Biochemist: How does a binder grip a site that mixes exposed backbone and greasy side chains with positive charges? The target is a Panacea domain-containing protein from Lactobacillus, and the binder an 80-residue minibinder.

Target sequence: MKFQAQNPIEVANFVIDLAKKDGKYVTNLQLQKILFFLQGYSLANFKCPLIDSSFSKWKYGPVQQDVYQSFRGYGSSPIVAGALNAYYDNNGKLVIKRYPMIDQHSLGNTEVFNKLKVFTDKLLGKSAWQLVNMTHTHPSWKNDYDKIMQHCADDYKNNEILDCYKDNRESLND

Starting binder: SKEEKLKELLAEIAKAARSGGSADEDAALSLLQVVFAVLKGELDKDLEDFFKSYIDSAEKRGASKEMIKKIKDVRDVLLQ

Structure prediction before any mutation:
Amino acid sequence: MKFQAQNPIEVANFVIDLAKKDGKYVTNLQLQKILFFLQGYSLANFKCPLIDSSFSKWKYGPVQQDVYQSFRGYGSSPIVAGALNAYYDNNGKLVIKRYPMIDQHSLGNTEVFNKLKVFTDKLLGKSAWQLVNMTHTHPSWKNDYDKIMQHCADDYKNNEILDCYKDNRESLND
Amino acid sequence: SKEEKLKELLAEIAKAARSGGSADEDAALSLLQVVFAVLKGELDKDLEDFFKSYIDSAEKRGASKEMIKKIKDVRDVLLQ
Repeated sequence: MKFQAQNPIEVANFVIDLAKKDGKYVTNLQLQKILFFLQGYSLANFKCPLIDSSFSKWKYGPVQQDVYQSFRGYGSSPIVAGALNAYYDNNGKLVIKRYPMIDQHSLGNTEVFNKLKVFTDKLLGKSAWQLVNMTHTHPSWKNDYDKIMQHCADDYKNNEILDCYKDNRESLND
Repeated sequence: SKEEKLKELLAEIAKAARSGGSADEDAALSLLQVVFAVLKGELDKDLEDFFKSYIDSAEKRGASKEMIKKIKDVRDVLLQ
């Protein structure tokens, strides 16, 4: 089930939309952990990354920085709307539009999209702190603790993301 | 009109955010996202409760007094 890796903001917008359809709202902290485990899920089940960029190792676990910055203004409040892109066009006019969200067409595969949707629903049923604890107790974060606290840890490698997902697979899927 | 008022407020907010600190820039971006969602009919959350929490968070994060006032102006237009 091969597909092109997606823009992290478009994956985030999908997660936010699915949460809203379930009558839920995610925080920025929860969103970051959901994206991380979606990446691990994709690496394990589809043998390719879902997200086209890296995750940083922060105090409260993995963070995709572009997504974090897009929703930083919410602080700890629930995110109620998907990210927007604001830029000046060739005529110098301000353009404001929403990033799209991933779907079966952007992935080119309905089965992949449906599997991602099912797993995202399971992740939305977990608290941010459940997900944070899974990352903190895993060697991929824990072994870099000193570097993380000094703000000099390298980003997660894909094999670390995969291993963190695999080692938590039963809890993530229950 | 409501949309014209919001466009004017959002332009003022964007200008203020550029001369403000990072907390003002962050608040302006998320507020733009909320307004765009409301105008598109994509938001079903209670806006009054949202703005109570949102304003508190923006204050704690160090948004300027002027930015908080502009956020309240947007809230008031959206709640009309």

Structural biologist: It has to pair polar groups while covering nonpolar ones. Every structure and every verdict on binding here comes from computation, not measurement.

Biochemist: Take S to T at position 57, in the binder's third helix, where serine hydrogen-bonds to the backbone of target Y74.

Structural biologist: The prediction hardly moves, so the start remains the running best. Threonine loses that bond and only grazes the target, suggesting the bond is dispensable.

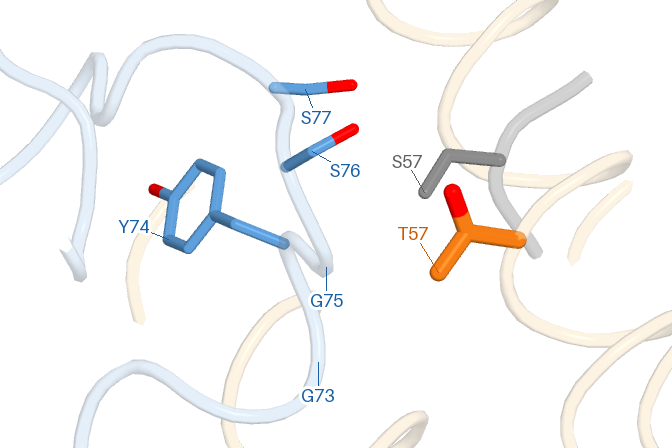
S to T at position 57 near target Y74 and S77, with the old side chain gray, the new orange and target residues blue. Here and below, any dashes link polar atoms that lie close in one sampled model; a bond that most other predictions lack is treated as absent in the text.

Biochemist: What about S to K at position 30 and D to N at position 44? The serine lies against target G73 and Y74; the aspartate hydrogen-bonds to target Y25.

Structural biologist: This variant is far less likely to bind, by the model, and has no reliable placement. Lysine may be too long for the serine's space, though neither swap is tested alone.

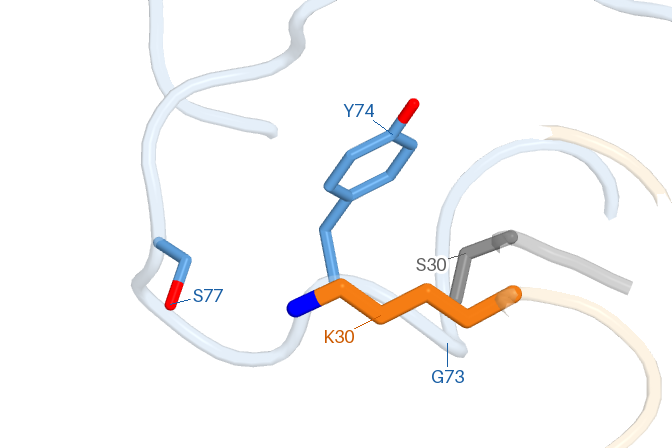
S to K at position 30, with target G73, Y74 and S77.

Biochemist: Consider Q to V at position 33, K to I at 45, S to A at 57 and R to Y at 61. Binder Q33, S57 and R61 hydrogen-bond to target backbone between S70 and Y74, while the lysine rests on target Y25 and V80.

Structural biologist: It comes out far behind in the prediction, with no convincing complex. Removing those hydrogen bonds together plausibly leaves target backbone unpaired.

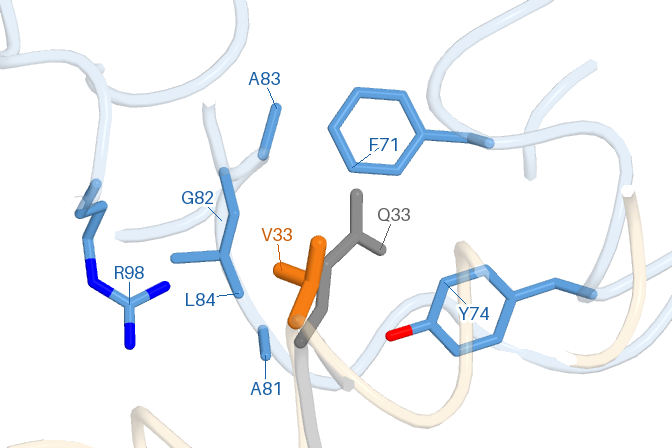
Q to V at position 33, overlaid on the earlier pose, near target F71, Y74 and L84.

Biochemist: And A to Q at position 27, in the second helix, where alanine just brushes target G73?

Structural biologist: That is predicted to improve binding and becomes the running best. Glutamine hydrogen-bonds to the backbone of G73, as binder S30 now does too. The amide probably reaches a partner that a methyl group cannot use.

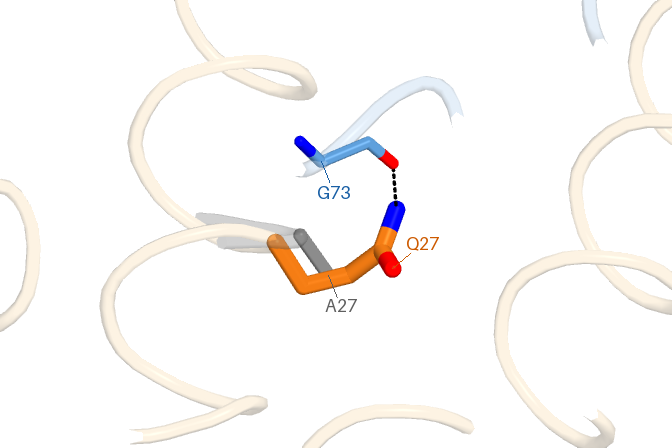
A to Q at position 27, beside target G73.

Biochemist: How about L to M at position 29 and K to E at 40? The leucine skims target S70 and L84, and the lysine sits near the like-charged target R98.

Structural biologist: Predicted binding is about level, so neither is kept. Methionine only skims L84, while glutamate forms a salt bridge with R98. The contacts don't explain why that brings no gain.

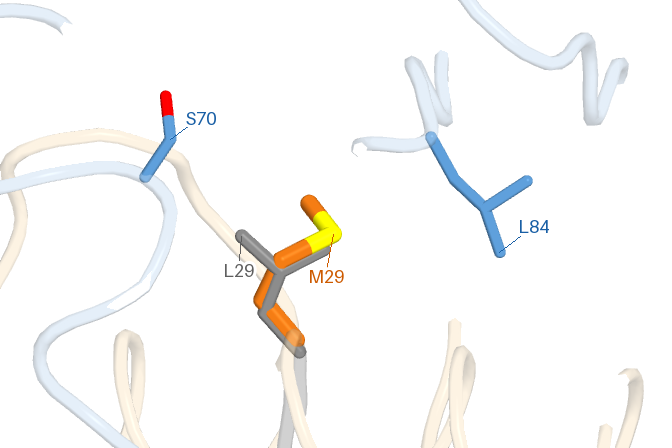
L to M at position 29, with target S70 and L84.

Biochemist: Take A to N at position 14, D to E at 26, L to F at 32 and V to T at 34. On the target, alanine touches L94, aspartate pairs with R72, leucine meets L84 and I96, and valine meets Y74 and V80.

Structural biologist: The variant falls behind in the prediction. Glutamate keeps the salt bridge, asparagine and threonine hydrogen-bond to target Y88 and Y74 respectively, and phenylalanine shifts to L94. The new bonds may not repay the disturbed nonpolar packing.

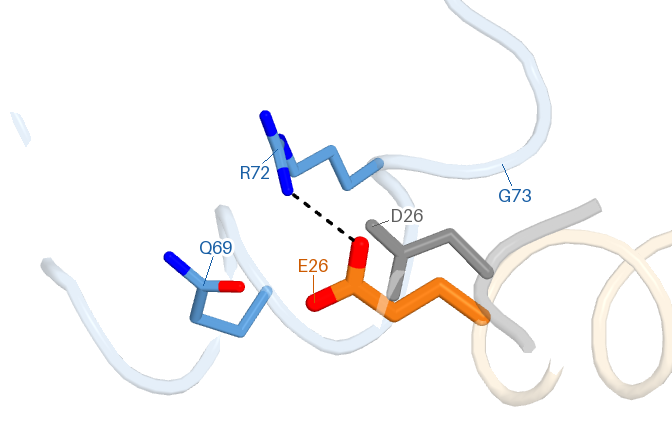
D to E at position 26, near target Q69, R72 and G73.

Biochemist: What of L to S at position 32, F to K at 36 and K to R at 40? The leucine and phenylalanine both cover target I96, and the lysine neighbors target R98.

Structural biologist: Together they are predicted to impair binding severely, and no dependable pose emerges. They probably strip nonpolar cover from the target's strands while adding positive charge near R98.

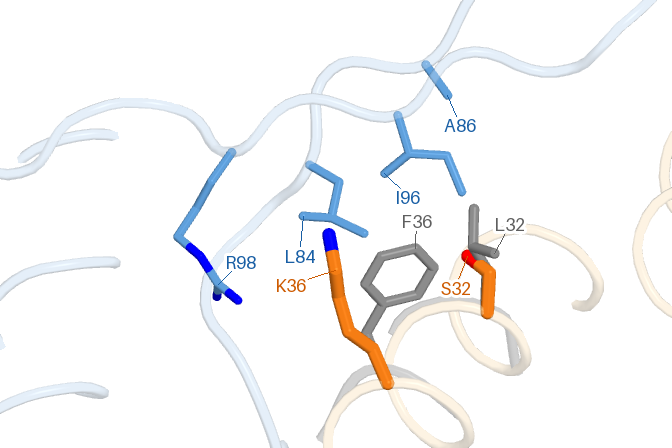
L to S at position 32 and F to K at position 36, with target L84, I96 and R98.

Biochemist: Then G to N at position 20, A to M at 37 and Y to E at 54? The loop glycine has no stable partner, alanine sits against target V80, and tyrosine grazes target G73, Y74 and S77.

Structural biologist: By the model, binding is much less likely, and the placement is uncertain. Methionine might crowd V80, or losing the aromatic ring might unsettle the third helix.

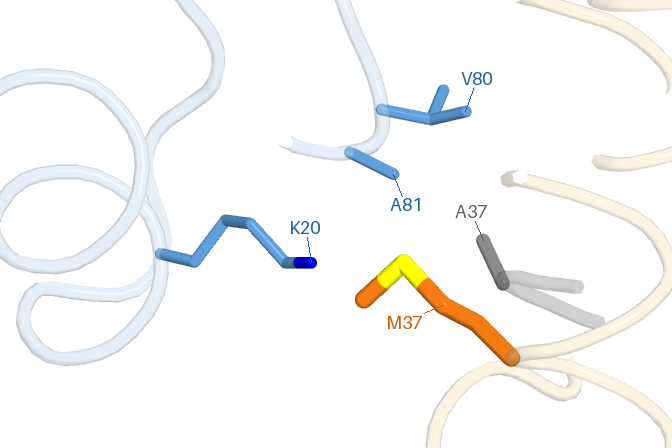
A to M at position 37, overlaid on the earlier pose, near target K20, V80 and A81.

Biochemist: Consider K to Y at position 15, which has no lasting contact, and F to I at 50, which leans on target V80.

Structural biologist: The prediction is roughly a tie, and the running best stands. Tyrosine brushes target Y88, and isoleucine still meets V80, perhaps doing the same nonpolar job.

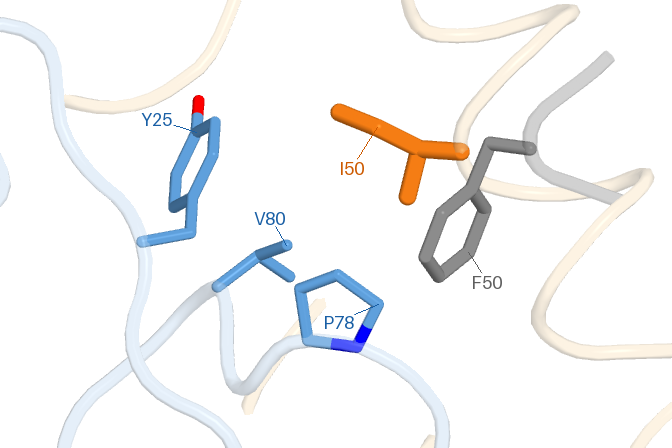
F to I at position 50, with target Y25, P78 and V80.

Biochemist: What about D to N at position 44 with K to V at 45? In this binder loop, the aspartate's backbone hydrogen-bonds to target Y25, and the lysine lies against it.

Structural biologist: The pair comes out ahead in the prediction and is carried forward. Both contacts persist, and binder F50 and Y54 settle against target Y74. A less charged loop may seat better here. This also points suspicion at binder K30 in the earlier variant containing N44.

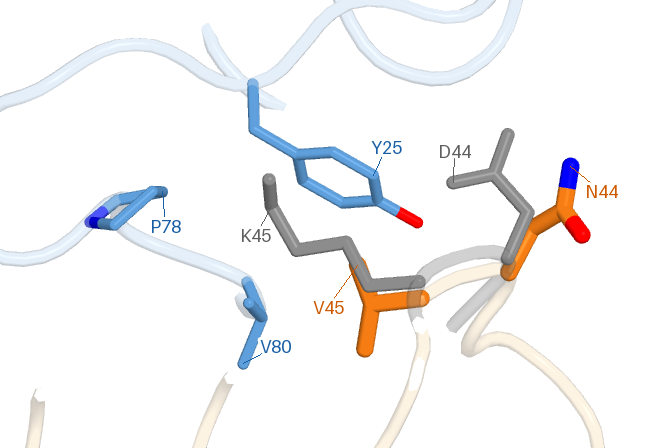
K to V at position 45 and D to N at position 44, near target Y25, P78 and V80.

Biochemist: Take A to K at position 11, F to Y at 36 and L to I at 43. On the target, alanine skims Y88 and L94, phenylalanine covers L84, I96 and R98, and leucine touches V80.

Structural biologist: This is more likely to bind, by the model, and all three stay. Lysine finds no steady partner, tyrosine retains L84 and R98, and isoleucine retains V80. Binder Y54 gains a backbone hydrogen bond to target S77. A more polar ring may suit R98, but no swap can be credited alone.

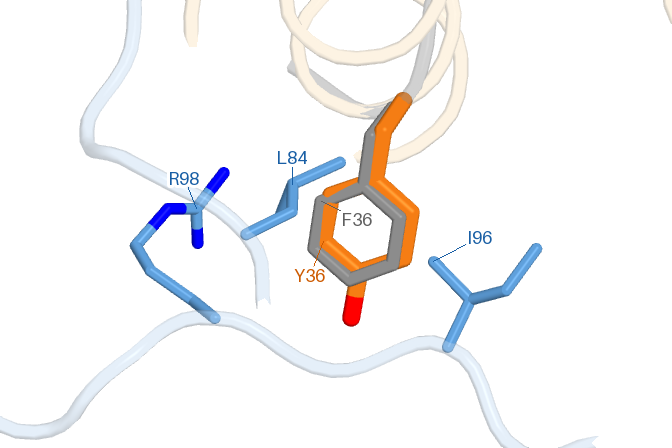
F to Y at position 36, with target L84, I96 and R98.

Biochemist: And A to I at position 16 with V to I at 34? Of those, only the valine steadily touches the target, at Y74 and V80.

Structural biologist: They are predicted to improve binding and join the running best. Binder I34 rests on Y74, while I16 stays off the target. The contacts offer no clear explanation.

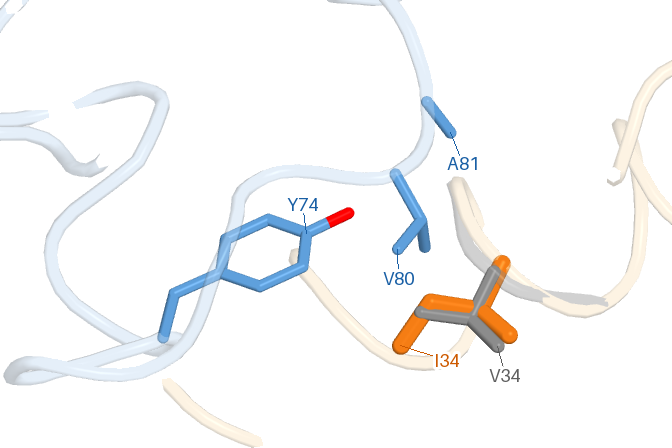
V to I at position 34, near target Y74, V80 and A81.

Biochemist: How about S to Q at position 22, S to L at 53, R to G at 61 and L to I at 78? Binder S22 and L78 lack stable contacts, and S53 grazes target S77 and P78. Binder R61 lies against target R72 and hydrogen-bonds to its backbone.

Structural biologist: The set moves ahead in the prediction and is kept. Glutamine now lies against R72, leucine grazes as serine did, and glycine and isoleucine make no lasting contact. Relieving repulsion between the arginines may outweigh the lost hydrogen bonds, including binder Q33's to target S70.

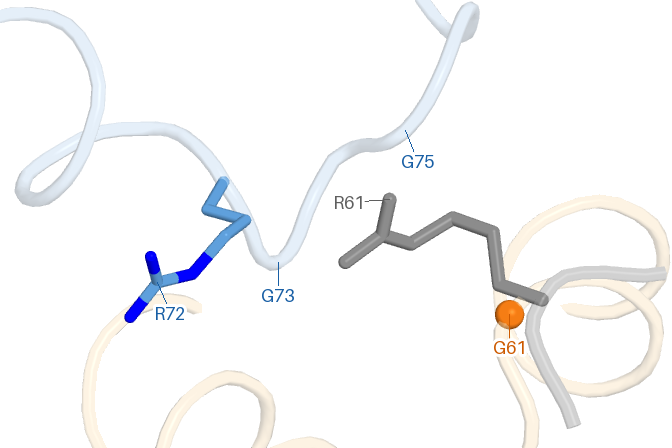
R to G at position 61, with target R72, G73 and G75.

Biochemist: Consider S to G at position 30, E to G at 42 and F to L at 50. On the target, serine touches G73 and Y74, glutamate bonds to K20 and R98, and phenylalanine spans Y74, P78 and V80.

Structural biologist: Binding becomes far less likely, by the model. The glycines scarcely reach the target, the R98 salt bridge disappears, and leucine keeps only V80. Lost contact and a floppier backbone could both contribute.

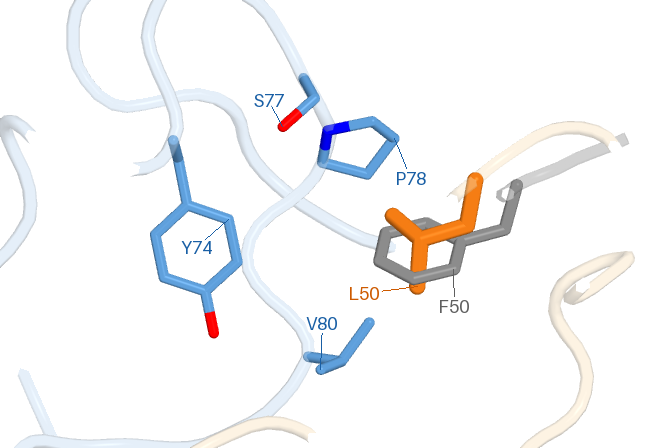
F to L at position 50, near target Y74, P78 and V80.

Biochemist: What of A to L at position 37 and L to S at 53? The alanine brushes target A81, and the leucine target S77 and P78.

Structural biologist: The variant lands far behind in the prediction, although binder L37 now presses on target A81 and L84, and S53 keeps the light contacts. Earlier running bests had that serine, so bulk at 37 is the likelier cause.

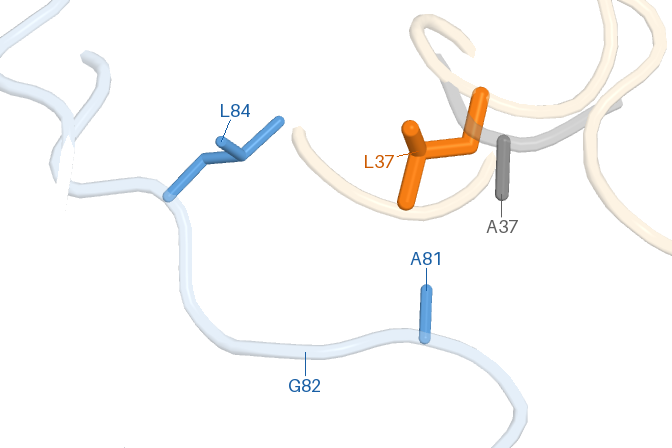
A to L at position 37, with target A81, G82 and L84.

Biochemist: Which design is best overall?

Structural biologist: The one that introduced binder Q22, L53, G61 and I78. It comes out far ahead of the start in the prediction, with a confidently modelled interface.

Final binder: SKEEKLKELLKEIAKIARSGGQADEDQALSLLQIVYAVLKGEINVDLEDFFKLYIDSAEKGGASKEMIKKIKDVRDVILQ

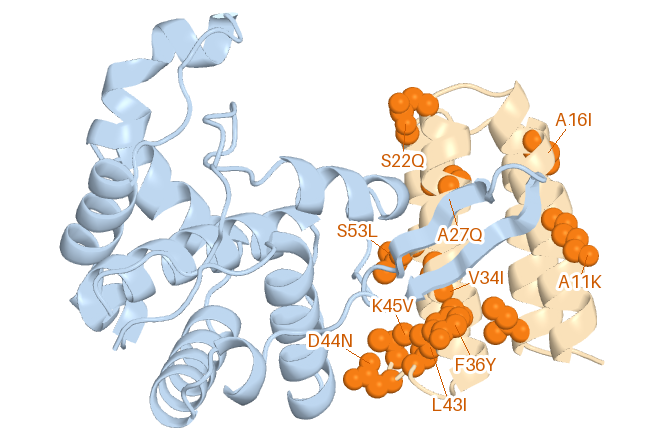
The final complex, with the target pale blue, the binder pale orange and side chains that differ from the start as orange spheres.

Biochemist: So what does this target want?

Structural biologist: The predictions favor a nonpolar center: binder I34, F50 and Y54 on target Y74, binder I43 and V45 on target V80, and leucine at 32 and an aromatic ring at 36 against the target's strands. Around it, they favor acids at binder positions 26 and 42 for target R72 and R98, and glutamine at 27 for the backbone of target G73.

Mostly on the evidence of combined swaps, they disfavor bulk at binder positions 30 and 37, added positive charge near the target's arginines, polar replacements at 32 and 36 that give up nonpolar cover, and shedding several hydrogen bonds to target backbone at once.